Nanobody mutations against a Flavobacteriaceae C40 family peptidase

The target was a C40 family peptidase from Flavobacteriaceae, possibly one domain of a larger protein.

Target sequence: MELLAIANSYKDVPYKAGGTTRRGMDCSGLVYISFKKVGVQLPRSSSAMSVKGEKISLKKVQSGDLLFFDISRLEGGINHVGLVTSIDKGDIRFIHSTTSQGVIVSSMDETYWKEEFVIAKRIF

Starting nanobody (VHH): DVQLVESGGGSVQAGGSLRLSCAASGRTSGFAYVAWFRQAPGKEREFVVAITLRIGSISYADSVKGRFTISVDNAKDTVYLQMNSLKPEDTAVYYCAAIFRSEEDYGRTLYWGLGTQVTVSS

A model of the two together, with the target as the first chain:
Amino acid sequence: MELLAIANSYKDVPYKAGGTTRRGMDCSGLVYISFKKVGVQLPRSSSAMSVKGEKISLKKVQSGDLLFFDISRLEGGINHVGLVTSIDKGDIRFIHSTTSQGVIVSSMDETYWKEEFVIAKRIF
Amino acid sequence: DVQLVESGGGSVQAGGSLRLSCAASGRTSGFAYVAWFRQAPGKEREFVVAITLRIGSISYADSVKGRFTISVDNAKDTVYLQMNSLKPEDTAVYYCAAIFRSEEDYGRTLYWGLGTQVTVSS
Repeated sequence: MELLAIANSYKDVPYKAGGTTRRGMDCSGLVYISFKKVGVQLPRSSSAMSVKGEKISLKKVQSGDLLFFDISRLEGGINHVGLVTSIDKGDIRFIHSTTSQGVIVSSMDETYWKEEFVIAKRIF
Repeated sequence: DVQLVESGGGSVQAGGSLRLSCAASGRTSGFAYVAWFRQAPGKEREFVVAITLRIGSISYADSVKGRFTISVDNAKDTVYLQMNSLKPEDTAVYYCAAIFRSEEDYGRTLYWGLGTQVTVSS
């Protein structure tokens, strides 16, 4: 799937608030530019992205779906987004840009991501 | 096995029109995403237009806005690309690509057609 190849090509790009390039990108920036390259225009912020598409239960998540999180459970809700890249024996893995490590792949089996998760969405 | 087959390519003079078709065979579900890409000799494949049905989104490359129109006939599993006001720069092989609505067995596979040649002479 071309979307996933594009997103994976950004691994190790450092974090930059507002960024959408290989010089730096934030969480929604990674998703925004990856979808844009396959002709899908999403809103730029993670919270605005989260209202698009069809809600999908975690049991039905597939590669290409979006995961939305509320890191630190701050007022205002959703503040983080990742793109599902694979599901391996039930382990949902997603690529996202993090402030500490830039663009990495993480797992929903990690307690931290499981606890911060809010909603999954299918765009196409 | 699902296949995408493009048709409608050919040669036209600058300013002319062509309508490309992309038909799916081996139908399993309706379209979820359909796009047209093109590749000119010696150049990389480039995005032309896409439609994303779940979110009602159509996105055109700047170079074709106002001249090209994508449409989908889900009853026939067919996508059309109407190309008007053609320019020599539009000369390329045009490919359709599609993702079908996910069912239990299919996952998120992007299917590609074999391409159809469009040649625009000045």

The site brought together the target's two termini, the helix and loop at K37–V40, and the stretches G53–E54 and Q62–G64. Numbering is sequential along each chain rather than by an antibody scheme. All structures and binding outcomes were computed, not measured. Each variant was made from, and compared with, the best design so far, called the incumbent. The first incumbent was the starting nanobody, which could not be placed reliably on the target.

Variant 1. Y33L, in CDR1, was disfavored by the calculation. Neither the tyrosine nor the smaller, non-aromatic leucine gave a dependable binding mode, so contacts could not explain the result.

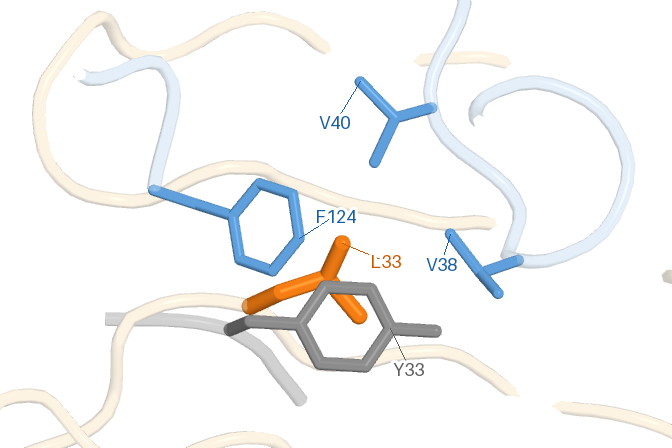
Y33L near target V38, V40 and F124, with the old side chain gray, the new one orange and target residues blue. The close-ups each come from a single predicted structure, whose polar contacts are dashed; the text follows the consensus of the predictions, so the two can differ.

Variant 2. A32L, also in CDR1, was predicted to be harmful. It added hydrophobic bulk, but the nanobody's placement remained too uncertain to suggest a cause.

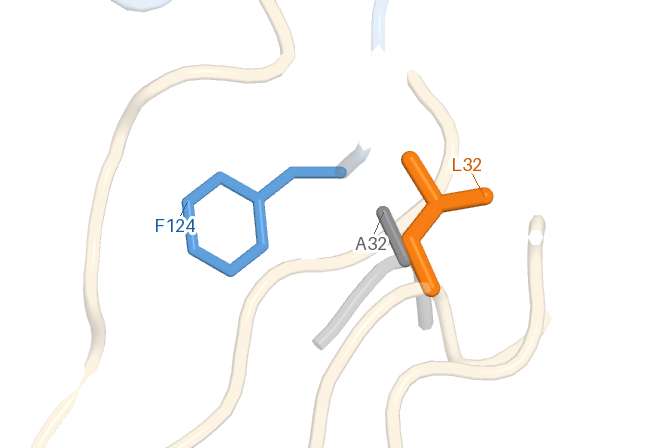
A32L beside target F124.

Variant 3. The calculation disfavored S59K in CDR2. A long, positive side chain replaced a small hydroxyl, again without a reliable complex to interpret.

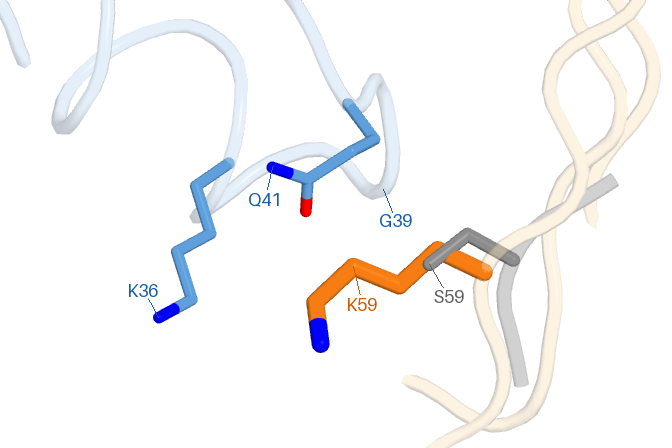
S59K with target K36, G39 and Q41.

Variant 4. L110F, in CDR3, was predicted to be helpful and became the incumbent. A defined binding mode emerged, with the phenylalanine against target E2 and V38. Its broad ring may have covered the valine and the glutamate's aliphatic stem better than leucine could.

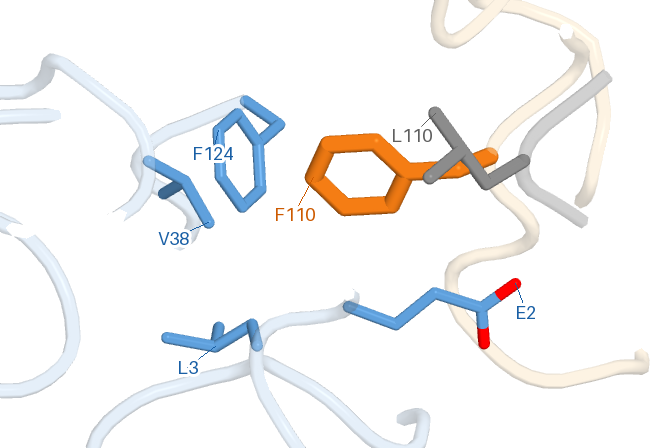
L110F with target E2, L3, V38 and F124.

Variant 5. R101I, in CDR3, was predicted to be harmless but no improvement, and was not kept. Neither side chain engaged the target consistently. Binder W112 gained contact with target E2, without evident benefit.

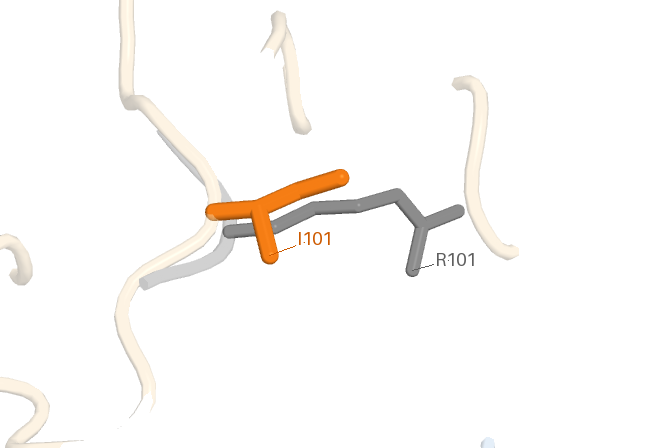
R101I, with no target residue near enough to draw.

Variant 6. The CDR2 mutation I55V was disfavored by the calculation. The shorter valine still met target I123, but binder E103 lost its backbone hydrogen bond to target Q62. Binder R108 gained a hydrogen bond to the backbone of target F124, and binder W112 reached target E2. These mixed changes gave no clear explanation.

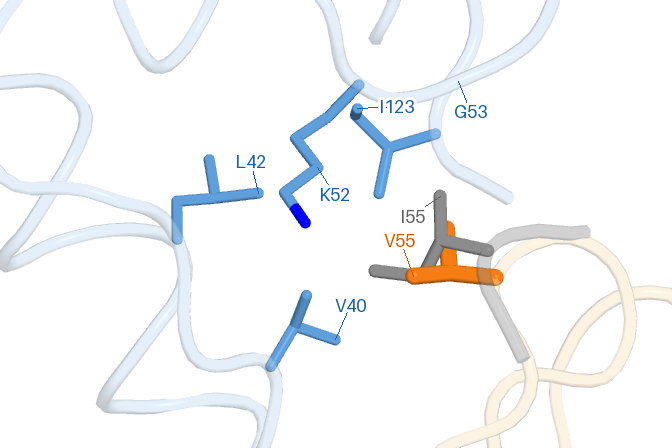
I55V with target V40, L42, K52, G53 and I123.

Variant 7. The calculation favored R108L in CDR3, which joined L110F in the incumbent. Arginine had only grazed target S63, whereas leucine nestled against target L3, L4, S63 and F124. Filling this largely nonpolar patch probably outweighed the loss of binder E103's backbone hydrogen bond to target Q62.

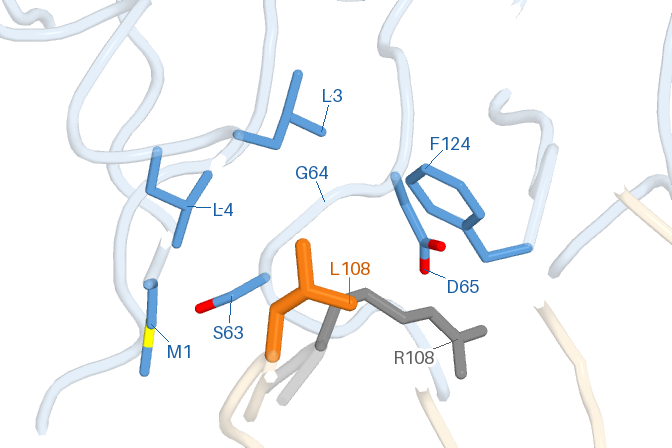
R108L among target L3, L4, S63 and F124.

Variant 8. I99M, in CDR3, was predicted to be harmful. Both side chains lay against target F124, and binder L108 even gained contact with target G64. The contacts did not account for the decline, although flexible methionine may have fitted less snugly than isoleucine.

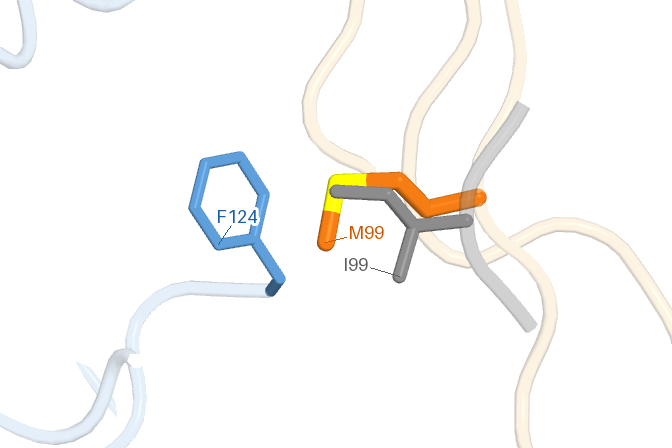
I99M next to target F124.

Variant 9. T52D and R54K in CDR2, combined with R101D and F110P in CDR3, were strongly disfavored by the calculation. The complex lost its defined arrangement. Binder T52 and R54 had covered target I123 and F124, with R54 also salt-bridging target E54. In this incumbent, binder R101 had hydrogen-bonded to target Q62 and S63 and paired with target D65, while binder F110 met target E2 and L3. Charge against a nonpolar surface, a charge reversal and a lost ring were all plausible, inseparable causes.

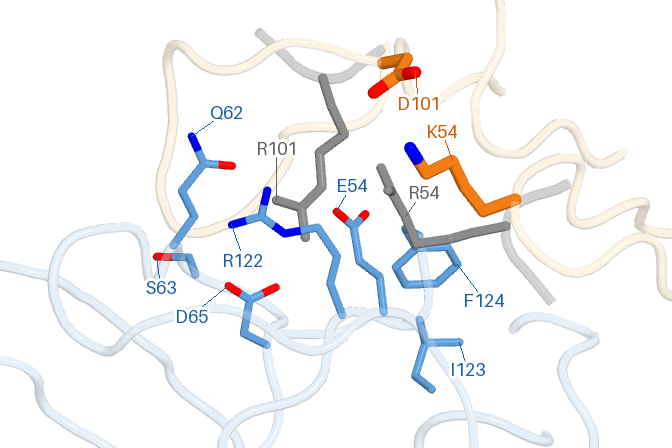
R54K and R101D, overlaid on the earlier design's pose, with target E54, Q62, S63, D65, R122, I123 and F124.

Variant 10. Y106G, in CDR3, was predicted to be very harmful. The tyrosine's backbone had hydrogen-bonded to target S63, but glycine merely brushed target Q62, and binder L108 lost target L3 and L4. Since glycine retains the same backbone bonding groups, the likely cause was a looser loop.

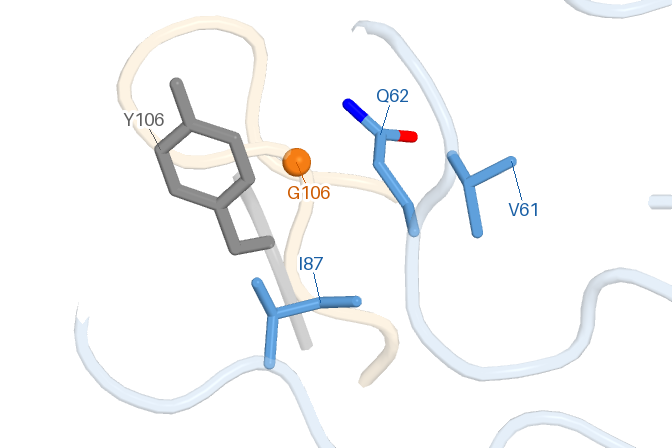
Y106G with target V61, Q62 and I87.

Variant 11. The calculation strongly disfavored I99F in CDR3. Contact with target F124 persisted, but binder Y33 lost target V40 and binder T52 lost target I123. The larger ring may have pushed neighboring residues off the surface.

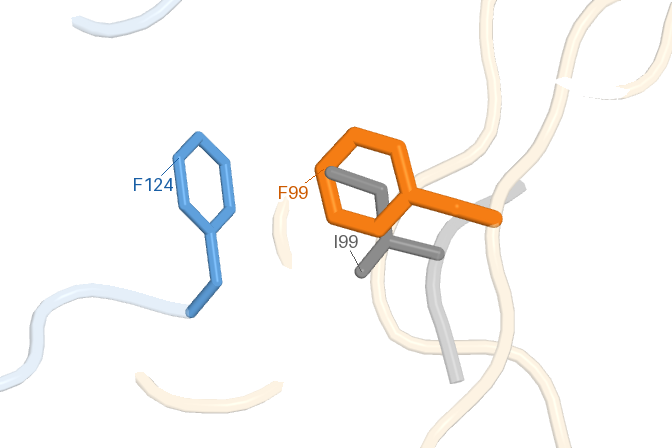
I99F beside target F124.

Variant 12. T52V in CDR2, with R101I, E104Y and G107T in CDR3, was predicted to be helpful, and all four entered the incumbent. Valine kept threonine's contacts with target I123 and F124 and added target V40, consistent with a methyl suiting this nonpolar surface better than a hydroxyl. Binder I101 gave up arginine's polar contacts, including the salt bridge to target D65, but also removed a positive charge near target R122. Binder Y104 skimmed target Q62, where glutamate had made no lasting contact, and T107 remained as marginal at target S63 as glycine had been. Binder L108 gained a backbone hydrogen bond to target S63, while binder I55 lost target I123. No single mutation could be credited.

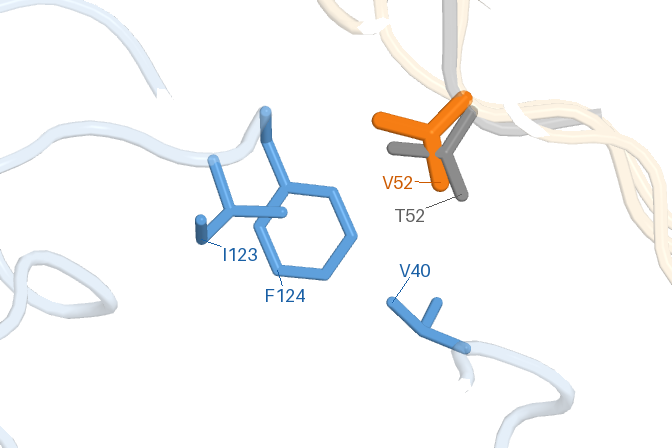
T52V with target V40, I123 and F124.

Variant 13. Together, Y33S (CDR1), S59P (CDR2), D105G and Y106F (both CDR3) were predicted to be severely harmful. No dependable placement survived. Binder Y33 had rested on target V38, V40 and F124 and hydrogen-bonded to the V38 backbone, a reach serine could hardly match. Binder S59 and D105 had been peripheral, at target G39 and Q62, while Y106 had bonded to target S63 through its backbone. Altered loop geometry from proline or glycine may also have contributed.

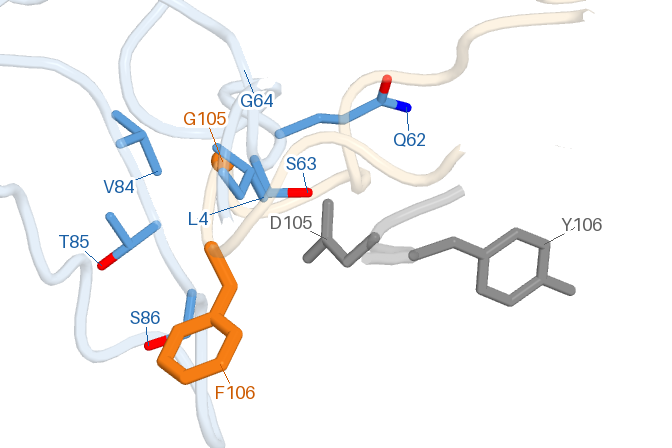
Y106F and D105G, overlaid on the earlier design's pose, near target Q62, S63 and G64.

Variant 14. T109R, in CDR3, was neither favored nor disfavored by the calculation, and the incumbent stood. Neither residue made sustained target contact. Binder W112 gained target E2, while binder S102 lost its backbone hydrogen bond to target Q62.

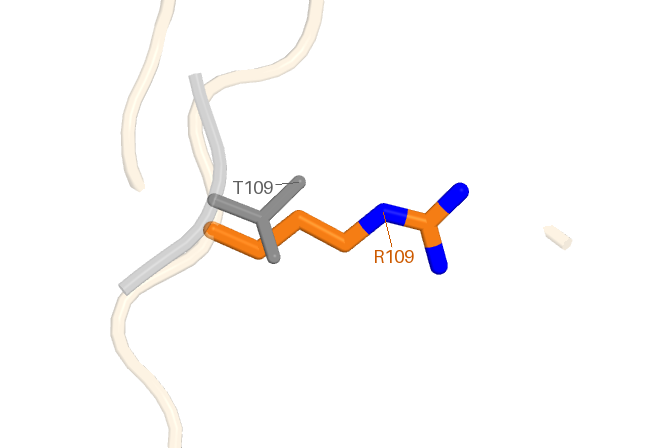
T109R, with no target residue within drawing range.

Variant 15. The calculation heavily disfavored V52Y in CDR2 combined with I99V, L108Q and F110D in CDR3. The binding mode became uncertain. All four original side chains had made hydrophobic contacts: binder V52, I99 and L108 around target F124, and binder F110 with target E2, L3 and V38. Changed sizes at 52 and 99, polarity at 108 and an acid near target E2 could each have done damage.

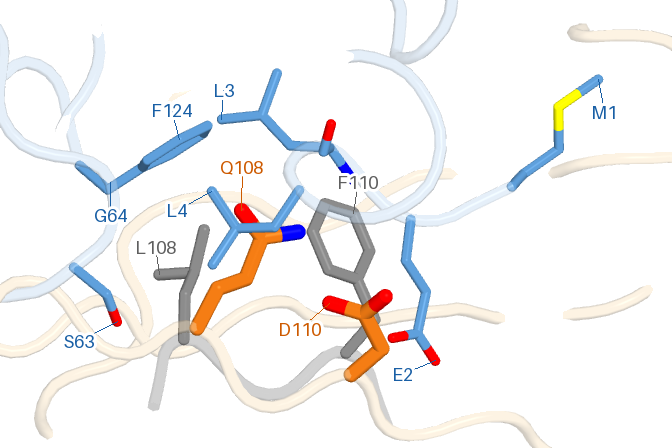
L108Q and F110D, overlaid on the earlier design's pose, with target E2, L3, L4, S63 and F124.

Variant 16. I99M in CDR3, now on the newer incumbent, was again predicted to be harmful. Methionine retained target F124 and binder L108 gained target G64, but L108 lost its backbone hydrogen bond to target S63 and binder F110 lost target L3. As with phenylalanine, a differently shaped side chain at 99 appeared to disturb nearby contacts.

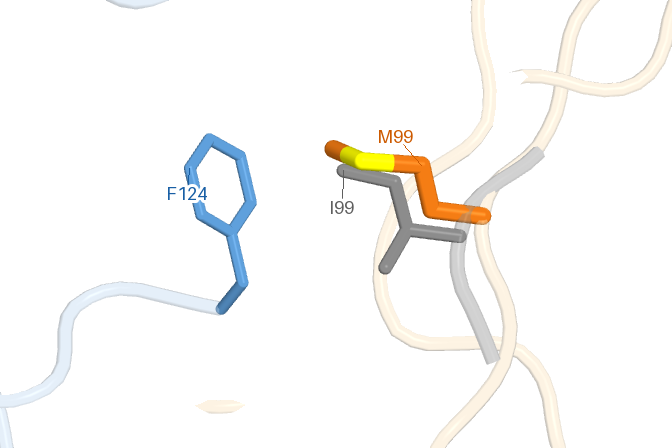
I99M against target F124.

Variant 17. V52G and R54H in CDR2, with D105Q and Y106F in CDR3, were strongly disfavored by the calculation. The nanobody could no longer be positioned with confidence. Glycine removed the side chain that had met target V40, I123 and F124, and the shorter, mostly neutral histidine was unlikely to preserve the salt bridge to target E54. Any effect at binder 105 and 106, previously by target Q62 and S63, could not be separated.

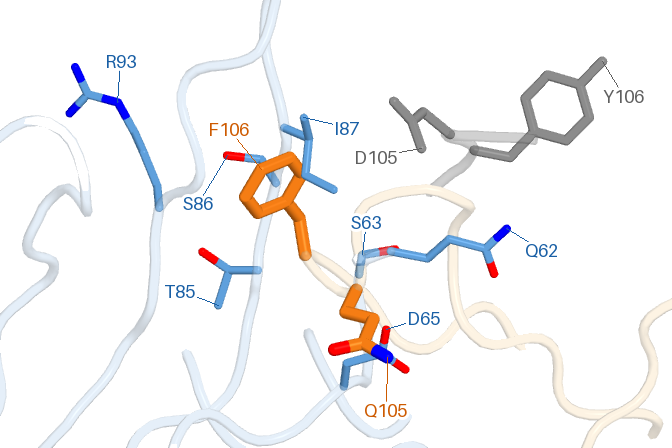
Y106F and D105Q, overlaid on the earlier design's pose, near target Q62, S63 and D65.

Variant 18. Y33D (CDR1), R54Q (CDR2), S102R and F110M (both CDR3) were jointly predicted to be very harmful. The model offered no trustworthy complex. The mutations removed both aromatic rings from target V38 and the charge paired with target E54, and added bulk where binder S102's backbone had bonded to target Q62. Their individual costs remained unresolved.

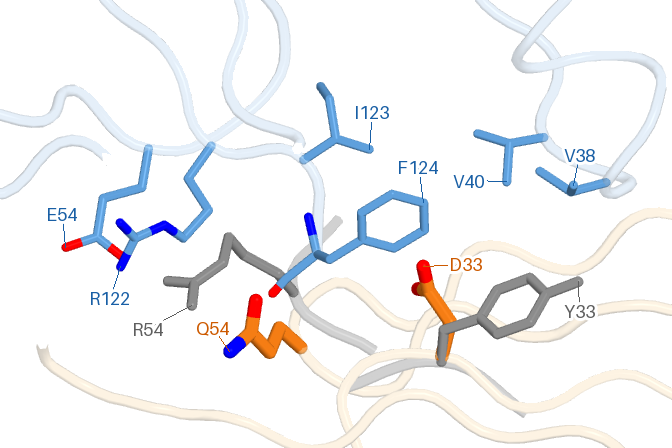
R54Q and Y33D, overlaid on the earlier design's pose, with target V38, V40, E54, R122, I123 and F124.

The best design was variant 12, carrying T52V, R101I, E104Y, G107T, R108L and L110F. The calculation favored it by a wide margin over the start, although its interface was predicted with only moderate confidence.

Final sequence: DVQLVESGGGSVQAGGSLRLSCAASGRTSGFAYVAWFRQAPGKEREFVVAIVLRIGSISYADSVKGRFTISVDNAKDTVYLQMNSLKPEDTAVYYCAAIFISEYDYTLTFYWGLGTQVTVSS

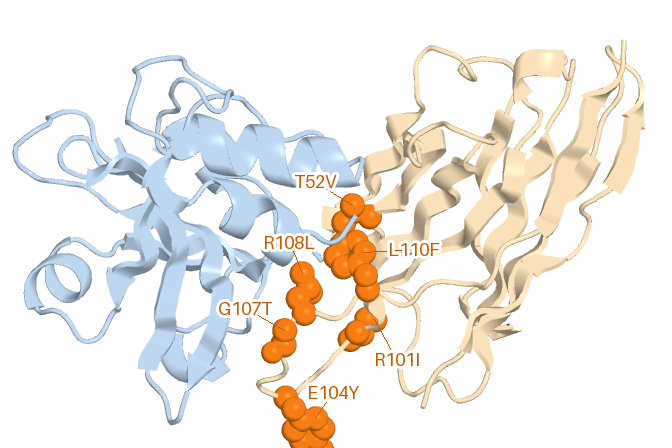
The final complex, with the target pale blue, the binder pale orange and side chains that differ from the start as orange spheres.

Overall, the predictions favored close nonpolar packing around target F124, which was surrounded by binder A32, Y33, V52, R54, I99 and L108. Single mutations gave the clearest support to leucine at binder 108, phenylalanine at 110 and isoleucine at 99, with isoleucine also preferred to valine at 55. Binder framework residues extended the surface, with F37 and W112 on target M1 and F47 on target V38 and G39.

Polar contacts in the favored model included the salt bridge from binder R54 to target E54, despite nearby target R122, and hydrogen bonds from binder Y33 and R54 to the target backbone. The CDR3 backbone at 102, 106 and 108 bonded to target Q62 and S63. The case for tyrosine at binder 33, a small hydrophobe at 52 and arginine at 54 rested mainly on combined mutations and was less certain. The predictions argued against methionine or phenylalanine at binder 99, glycine at 106 and, more tentatively, charged or polar replacements at the hydrophobic contact positions.